Mutations in a minibinder against a bacterial DUF6924 protein

The target is a bacterial DUF6924 domain-containing protein.

Target sequence: MSELPATHCVPVVRADFSDDQFWAQLKEEITSPTEEGFLANVEFVEDRTLEGLEEAVIVAGFPRAYPYHYRHPVLFVVDSVTVSSAERPLLVVNLNEWDPSRPFRAVPRQVQSIENNLSIANMDFFEFARSVDADGVFRGF

Starting binder: MSEEERDRERRKAYLEYLKRLVEIALPGIDNEAALKGYGIDRPNPEKLEDSLKYIEEQLEEVSR

Folding the sequences together gives this model.
Amino acid sequence: MSELPATHCVPVVRADFSDDQFWAQLKEEITSPTEEGFLANVEFVEDRTLEGLEEAVIVAGFPRAYPYHYRHPVLFVVDSVTVSSAERPLLVVNLNEWDPSRPFRAVPRQVQSIENNLSIANMDFFEFARSVDADGVFRGF
Amino acid sequence: MSEEERDRERRKAYLEYLKRLVEIALPGIDNEAALKGYGIDRPNPEKLEDSLKYIEEQLEEVSR
């Protein structure tokens, strides 16, 4: 697998290419500011070679080292579950090796909160993972 | 503008956003309801102060 380029913001990876209009609408929702003007600091990755890959394979495609000693805390995946589900839940993948938490699902409106809290180190990945609803989807605290 | 300069400016803008977020969270730490509107849940003052110091160090590095 070819190495993916480094990103400047937390990656949101397109892993389902079946519906371009869905993708465009999802990007619009994720990048929309909150009422208070806060944004998810994300960068969209649209490499077709990632279609249908498992998250562990996708993670392995990104560089281990970034400029300025920066490392993203988290990665988001938009896959067939996201596209086929009414609430469009993204897969949320931990990138910190010390945290053993498995990926969880989150609704698009929560991407900003997850990214912001993890990026400023206010919370850890496991705090979100343990707060999912009974169906495994994080909809907020 | 060179690709290196563009990358530096993107990194600086990102760090400035993170700094603003922490600076809003620290004085509002006793008002969790207000901070939820900003997407900051359960503010932790020690973590936020450490984060601010780190962000400021990174901003100096990027600005050299």

Every structure here is a computed model, and every verdict on binding is a prediction drawn from the modeled interface, not a measurement.

If R11V is introduced, the predicted verdict for binding is no change. The binder has no reliable placement on the target with either arginine or valine at this first-helix position, so there are no contacts to compare. The starting sequence remains the working design.

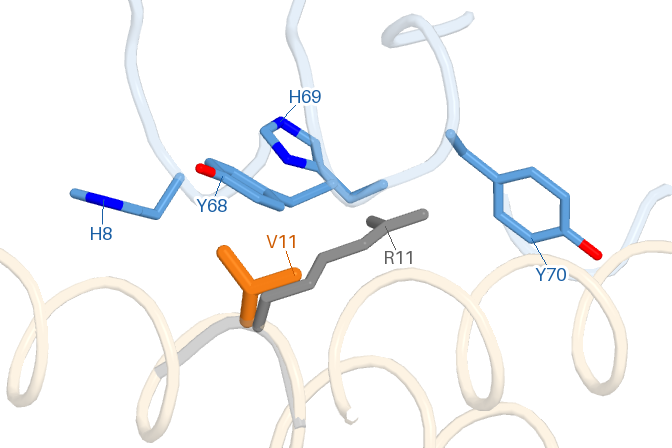
R11V, with the old side chain in gray, the new one in orange, and target His8, Tyr68, His69 and Tyr70 in blue. Throughout, dashed lines are the polar contacts of just the one model drawn; the discussion ignores those that don't recur across predictions.

Applied to this binder, R10Q+N44I+K47V is predicted to be detrimental to binding. The mutations fall in the first helix, a loop and the third helix, respectively. The binding mode stays uncertain, so contacts cannot explain the decline, and the mutant is dropped.

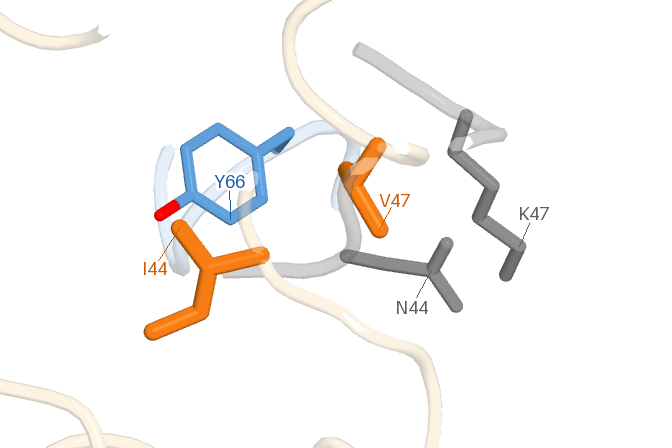
K47V and N44I with target Tyr66, the old binder laid onto the new pose.

If the binder is given D41F, it is expected to bind far better. A defined complex now emerges, with Phe41, in the loop after the second helix, nestled against target Ser113, Met123, Phe128 and Phe141. Its backbone hydrogen-bonds to target Asn117 and Asn122. This largely nonpolar pocket probably suits an aromatic ring much better than a carboxylate, which is costly to bury. The mutant becomes the working design.

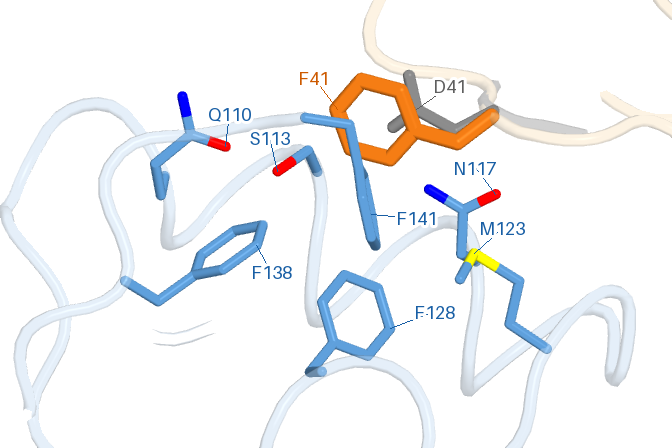
D41F with target Ser113, Asn117, Met123, Phe128 and Phe141.

The Y38D mutant is predicted to bind less avidly than the working design. In the second helix, Tyr38 rests against target Glu36 and Phe38 and makes a backbone hydrogen bond to target Gln112. Aspartate only grazes this region, and binder Phe41 loses contact with target Phe128. Losing the ring and placing an acid near Glu36 probably outweigh gains elsewhere, including a salt bridge from binder Lys47 to target Glu127. Tyr38 stays.

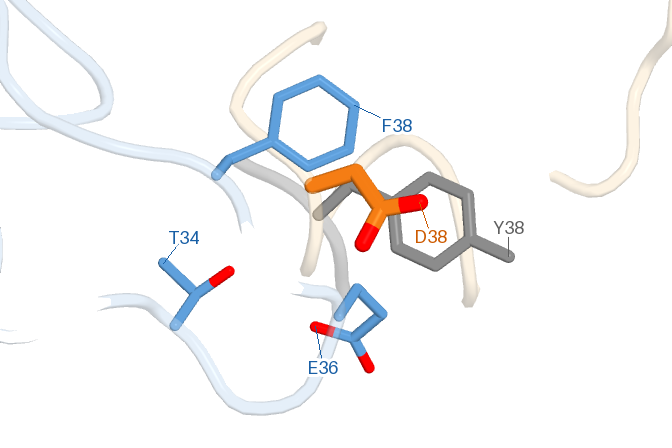
Y38D with target Thr34, Glu36 and Phe38.

With L18A, the computed verdict is impaired binding. Leu18 reaches from the first helix to target Ser119 and Ile120, whereas alanine scarcely reaches Ile120. The shorter side chain presumably leaves a gap, and leucine is retained.

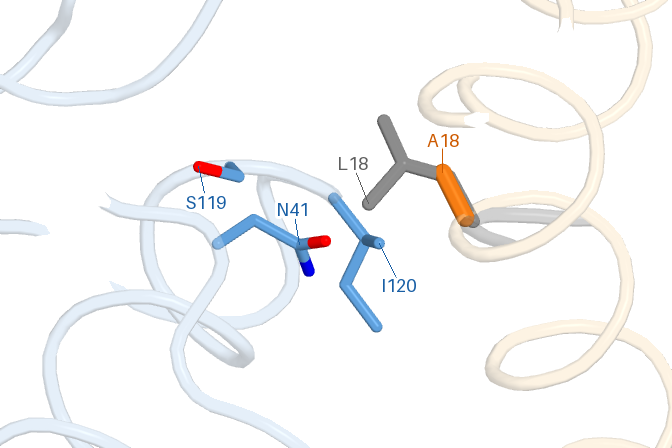
L18A with target Asn41, Ser119 and Ile120.

R10E is predicted to harm binding and is set aside. Both side chains lie against target His8, so the contacts do not account for the difference. The charge reversal is a possible cause.

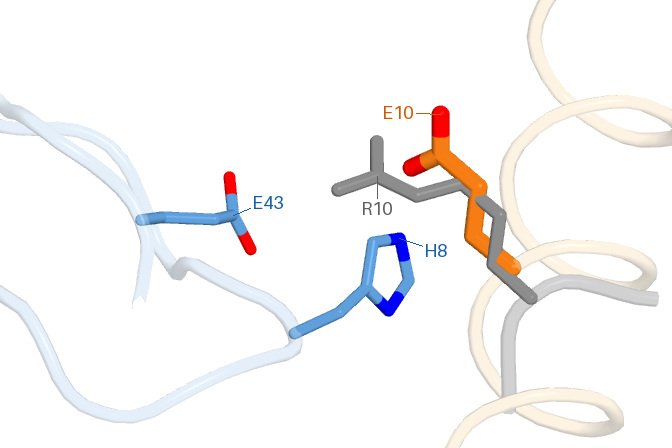
R10E with target His8 and Glu43.

Given R10Q+L48N+S51F, the binder is expected to bind far worse. In the working design's third helix, Leu48 contacts target Ile120 and Asn122, and Ser51 hydrogen-bonds to the backbone of Ile120, while binder Arg10 meets target His8. The mutant has no dependable placement and is discarded. A polar residue at 48 and a bulky ring at 51 could each disrupt the fit, but the three effects cannot be separated.

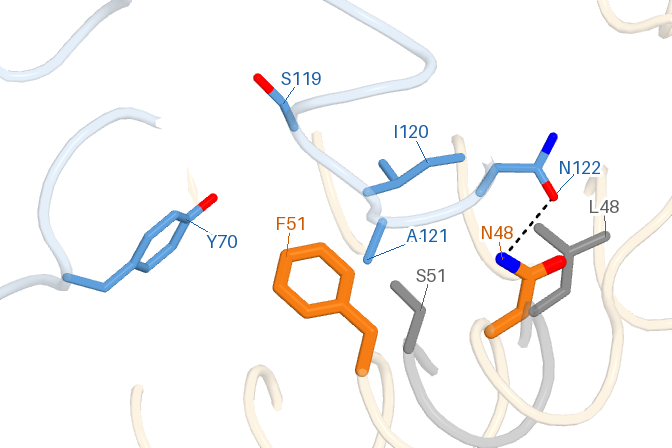
S51F and L48N with target Tyr70, Ser119, Ile120 and Asn122.

The V22Y mutant is predicted to bind much less avidly than the working design. Val22, in the first helix, sits against target Ile120, and with tyrosine the complex is no longer well defined. There is probably too little room for a ring, so valine stays.

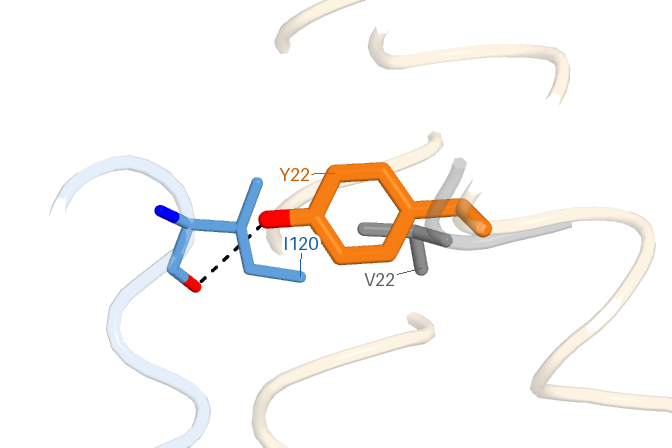
V22Y with target Ile120.

If R10L+R11F+Y17R is introduced, the predicted verdict is improvement. Along the first helix, Leu10 keeps the contact with target His8, and Phe11 keeps those with target Tyr68 and Tyr70. Binder Arg17 hydrogen-bonds to target Asn41, replacing the tyrosine's broader contacts with target Phe38, Leu39, Asn41 and Asn116. Binder Tyr14 also gains packing against target His8, Cys9 and His72. Aromatic pairing at position 11 may help, though no single mutation can be credited. All three carry forward.

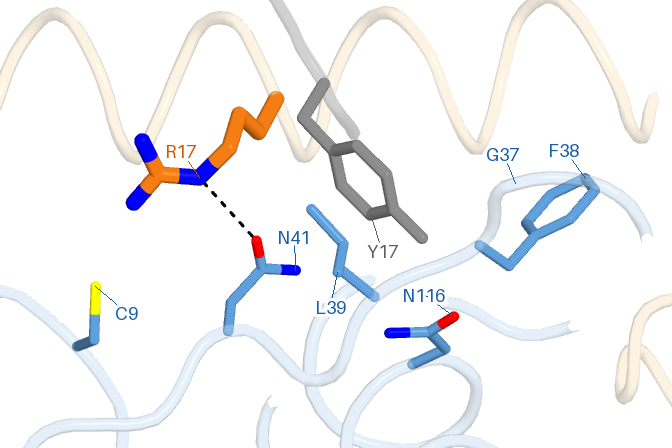
Y17R with target Phe38, Leu39, Asn41 and Asn116.

Applied to this design, D7W is predicted to benefit binding. Near the start of the first helix, Asp7 contacts only target His8. Tryptophan gives up a hydrogen bond there but spreads across target Ala6, Thr7, His8, Pro67 and Tyr68, and hydrogen-bonds to the backbone of Ala6. The broad indole probably covers surface that aspartate cannot reach. Trp7 joins the working design.

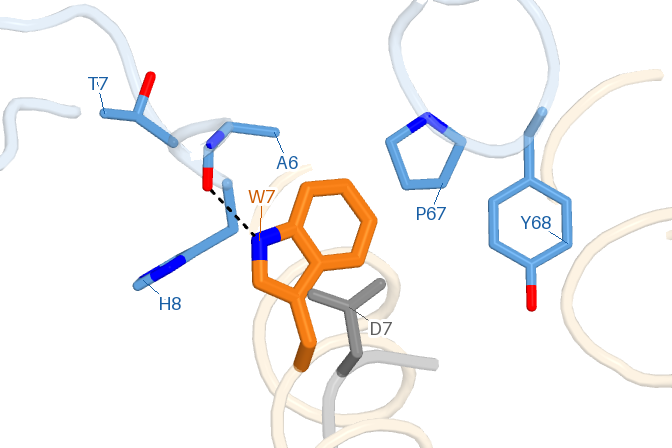
D7W with target Ala6, Thr7, His8, Pro67 and Tyr68.

If the binder is given L10E+P43L, it is expected to bind worse. Binder position 10 still meets target His8, and loop position 43 still only brushes target Asn122, while contacts around the second helix rearrange with both gains and losses. The result echoes R10E, but removing the proline may also loosen the loop. Neither mutation is kept.

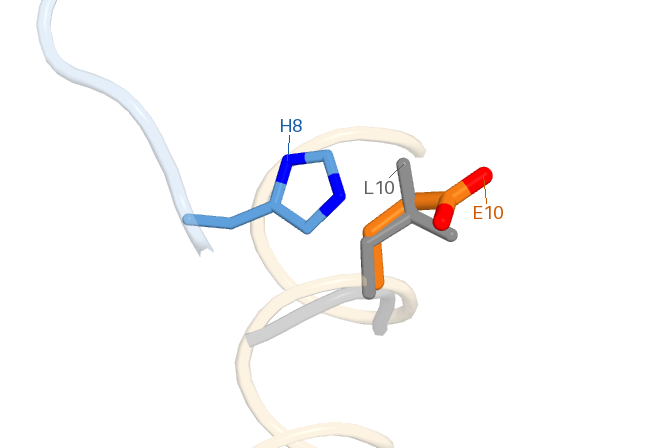
L10E with target His8.

The Y54R mutant is predicted to bind about as well as the working design. In the third helix, a marginal contact with target Tyr70 gives way to a hydrogen bond to the backbone of target Ser119. Binder Trp7 gains a hydrogen bond too, but it and binder Tyr14 lose some packing. These changes may cancel, and Tyr54 stays.

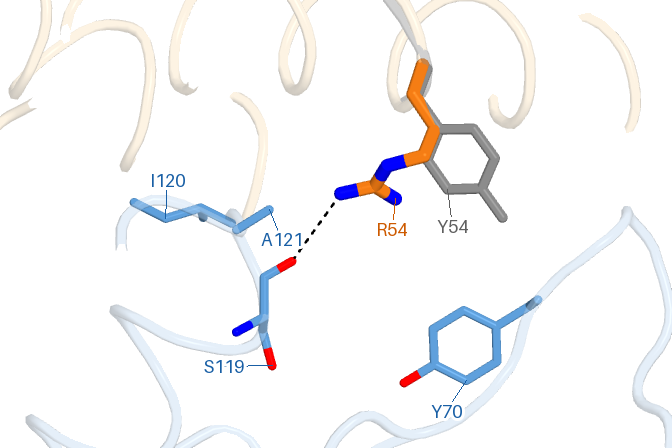
Y54R with target Tyr70, Ser119, Ile120 and Ala121.

With Y14F+P27A, the computed verdict is improved binding. In the first helix, Phe14 retains the ring's packing against target Cys9, Asn41, Tyr70 and His72 while losing hydrogen bonds to target Tyr70 and Ser119. Binder position 27 has no consistent target contact in either form. The hydroxyl may not repay the cost of its burial, or alanine may suit the helix better than proline. Both mutations are adopted.

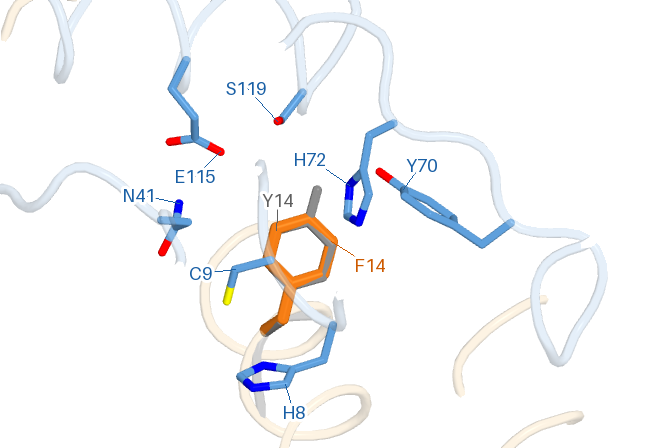
Y14F with target Cys9, Asn41, Tyr70, His72 and Ser119.

R8K+L18E is predicted to be detrimental to binding. Binder Lys8 preserves the arginine's contact with target Tyr68. Binder Glu18 still meets target Ser119 and Ile120 and adds a hydrogen bond to target Asn41, but brings its charge close to target Glu115. Repulsion and partial burial of that acid seem the likelier cause, though neither mutation is tested alone. The pair is dropped.

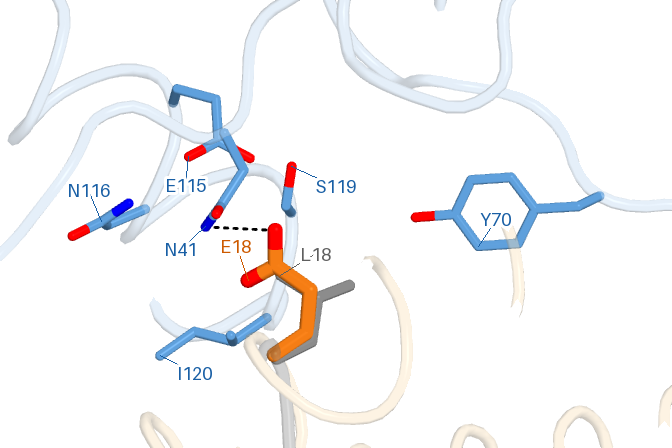
L18E with target Asn41, Glu115, Ser119 and Ile120.

Given F11W+Y38H+P43S, the binder is expected to bind far worse. Its Trp11 adds contact with target His72, its His38 loses contact with target Glu36, and its Ser43 remains peripheral. Elsewhere, binder Phe41 loses its backbone hydrogen bonds to target Asn117 and Asn122, and binder Trp7 loses its bond to target Ala6. Together the mutations appear to unsettle both regions, and none is retained.

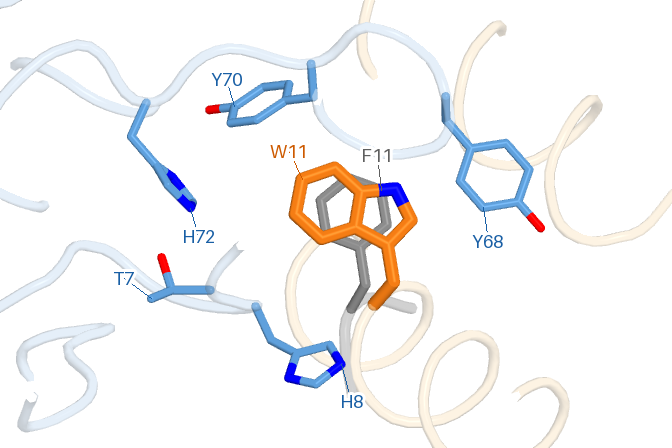
F11W with target His8, Tyr68, Tyr70 and His72.

The N44L+L48E mutant is predicted to bind much less avidly than the working design. Beforehand, the backbone of binder Asn44 bonds to target Asn122, and binder Leu48 lies against target Ile120 and Asn122. The mutant cannot be placed with confidence and is discarded. As with L48N, a polar replacement for leucine is a plausible cause, although both cases include other mutations.

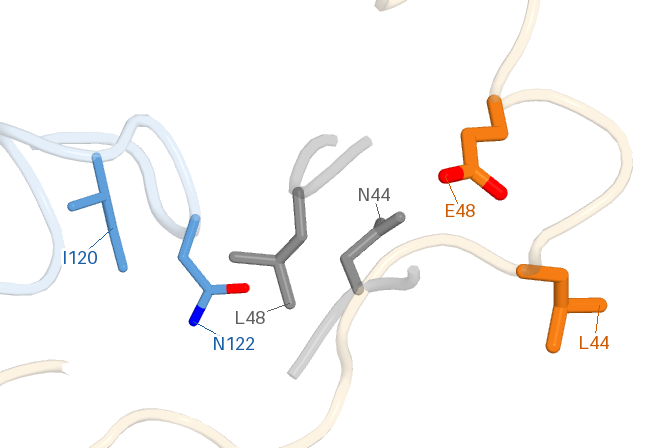
L48E and N44L with target Ile120 and Asn122, the mutant laid onto the earlier design's pose.

If L21F+K36F+F41Y is introduced, the predicted verdict is impairment. In the first helix, Phe21 keeps the leucine's contacts with target Phe38, Asn116 and Ile120, and in the second, Phe36 settles against target Phe141. Binder Tyr41 stays in the pocket and gains a hydrogen bond to target Gln110, but loses its backbone bond to target Asn117. Extra bulk at 21 or 41 may strain the fit, though the cause is not isolated. The working design stands.

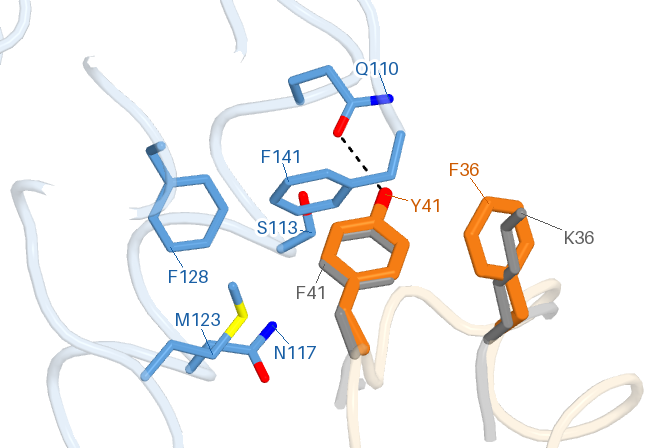
F41Y and K36F with target Gln110, Asn117, Met123, Phe128 and Phe141.

The best design overall carries D7W+R10L+R11F+Y14F+Y17R+P27A+D41F. It has a confidently modeled interface and is predicted to bind far better than the start.

Final binder: MSEEERWRELFKAFLERLKRLVEIALAGIDNEAALKGYGIFRPNPEKLEDSLKYIEEQLEEVSR

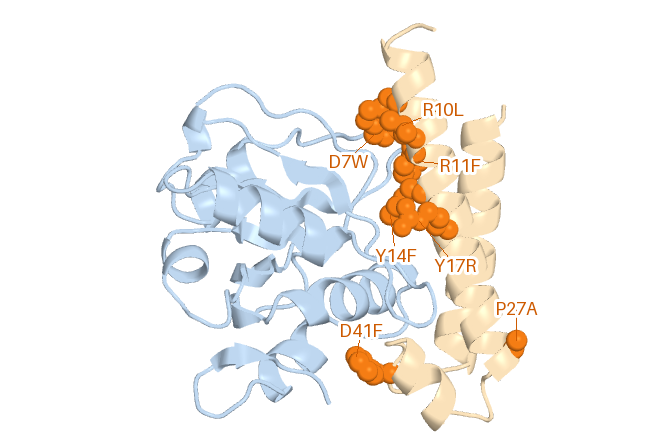
The final complex, with the target in pale blue, the binder in pale orange and side chains that differ from the start as orange spheres.

The predictions favor, above all, phenylalanine at binder position 41, filling the pocket at target Met123, Phe128 and Phe141 while the loop backbone bonds to target Asn117 and Asn122. Around target Ile120, they favor aliphatic side chains at binder positions 18, 21, 22 and 48, with a small hydrogen-bonding serine at 51. The evidence is most direct for Leu18 and Val22. They also favor aromatic rings at binder positions 7, 11 and 14, across the target surface formed by His8, Tyr68, Tyr70 and His72, and binder Tyr38 against target Phe38.

The same predictions argue against acids at binder positions 10, 18, 38 and 41, against shrinking Leu18 and against a large ring at 22. With less certainty, since the mutations come in groups, they disfavor polar residues at 48, bulk at 51 and changes that cost the loop its backbone hydrogen bonds. An added hydrogen bond alone does not ensure better predicted binding.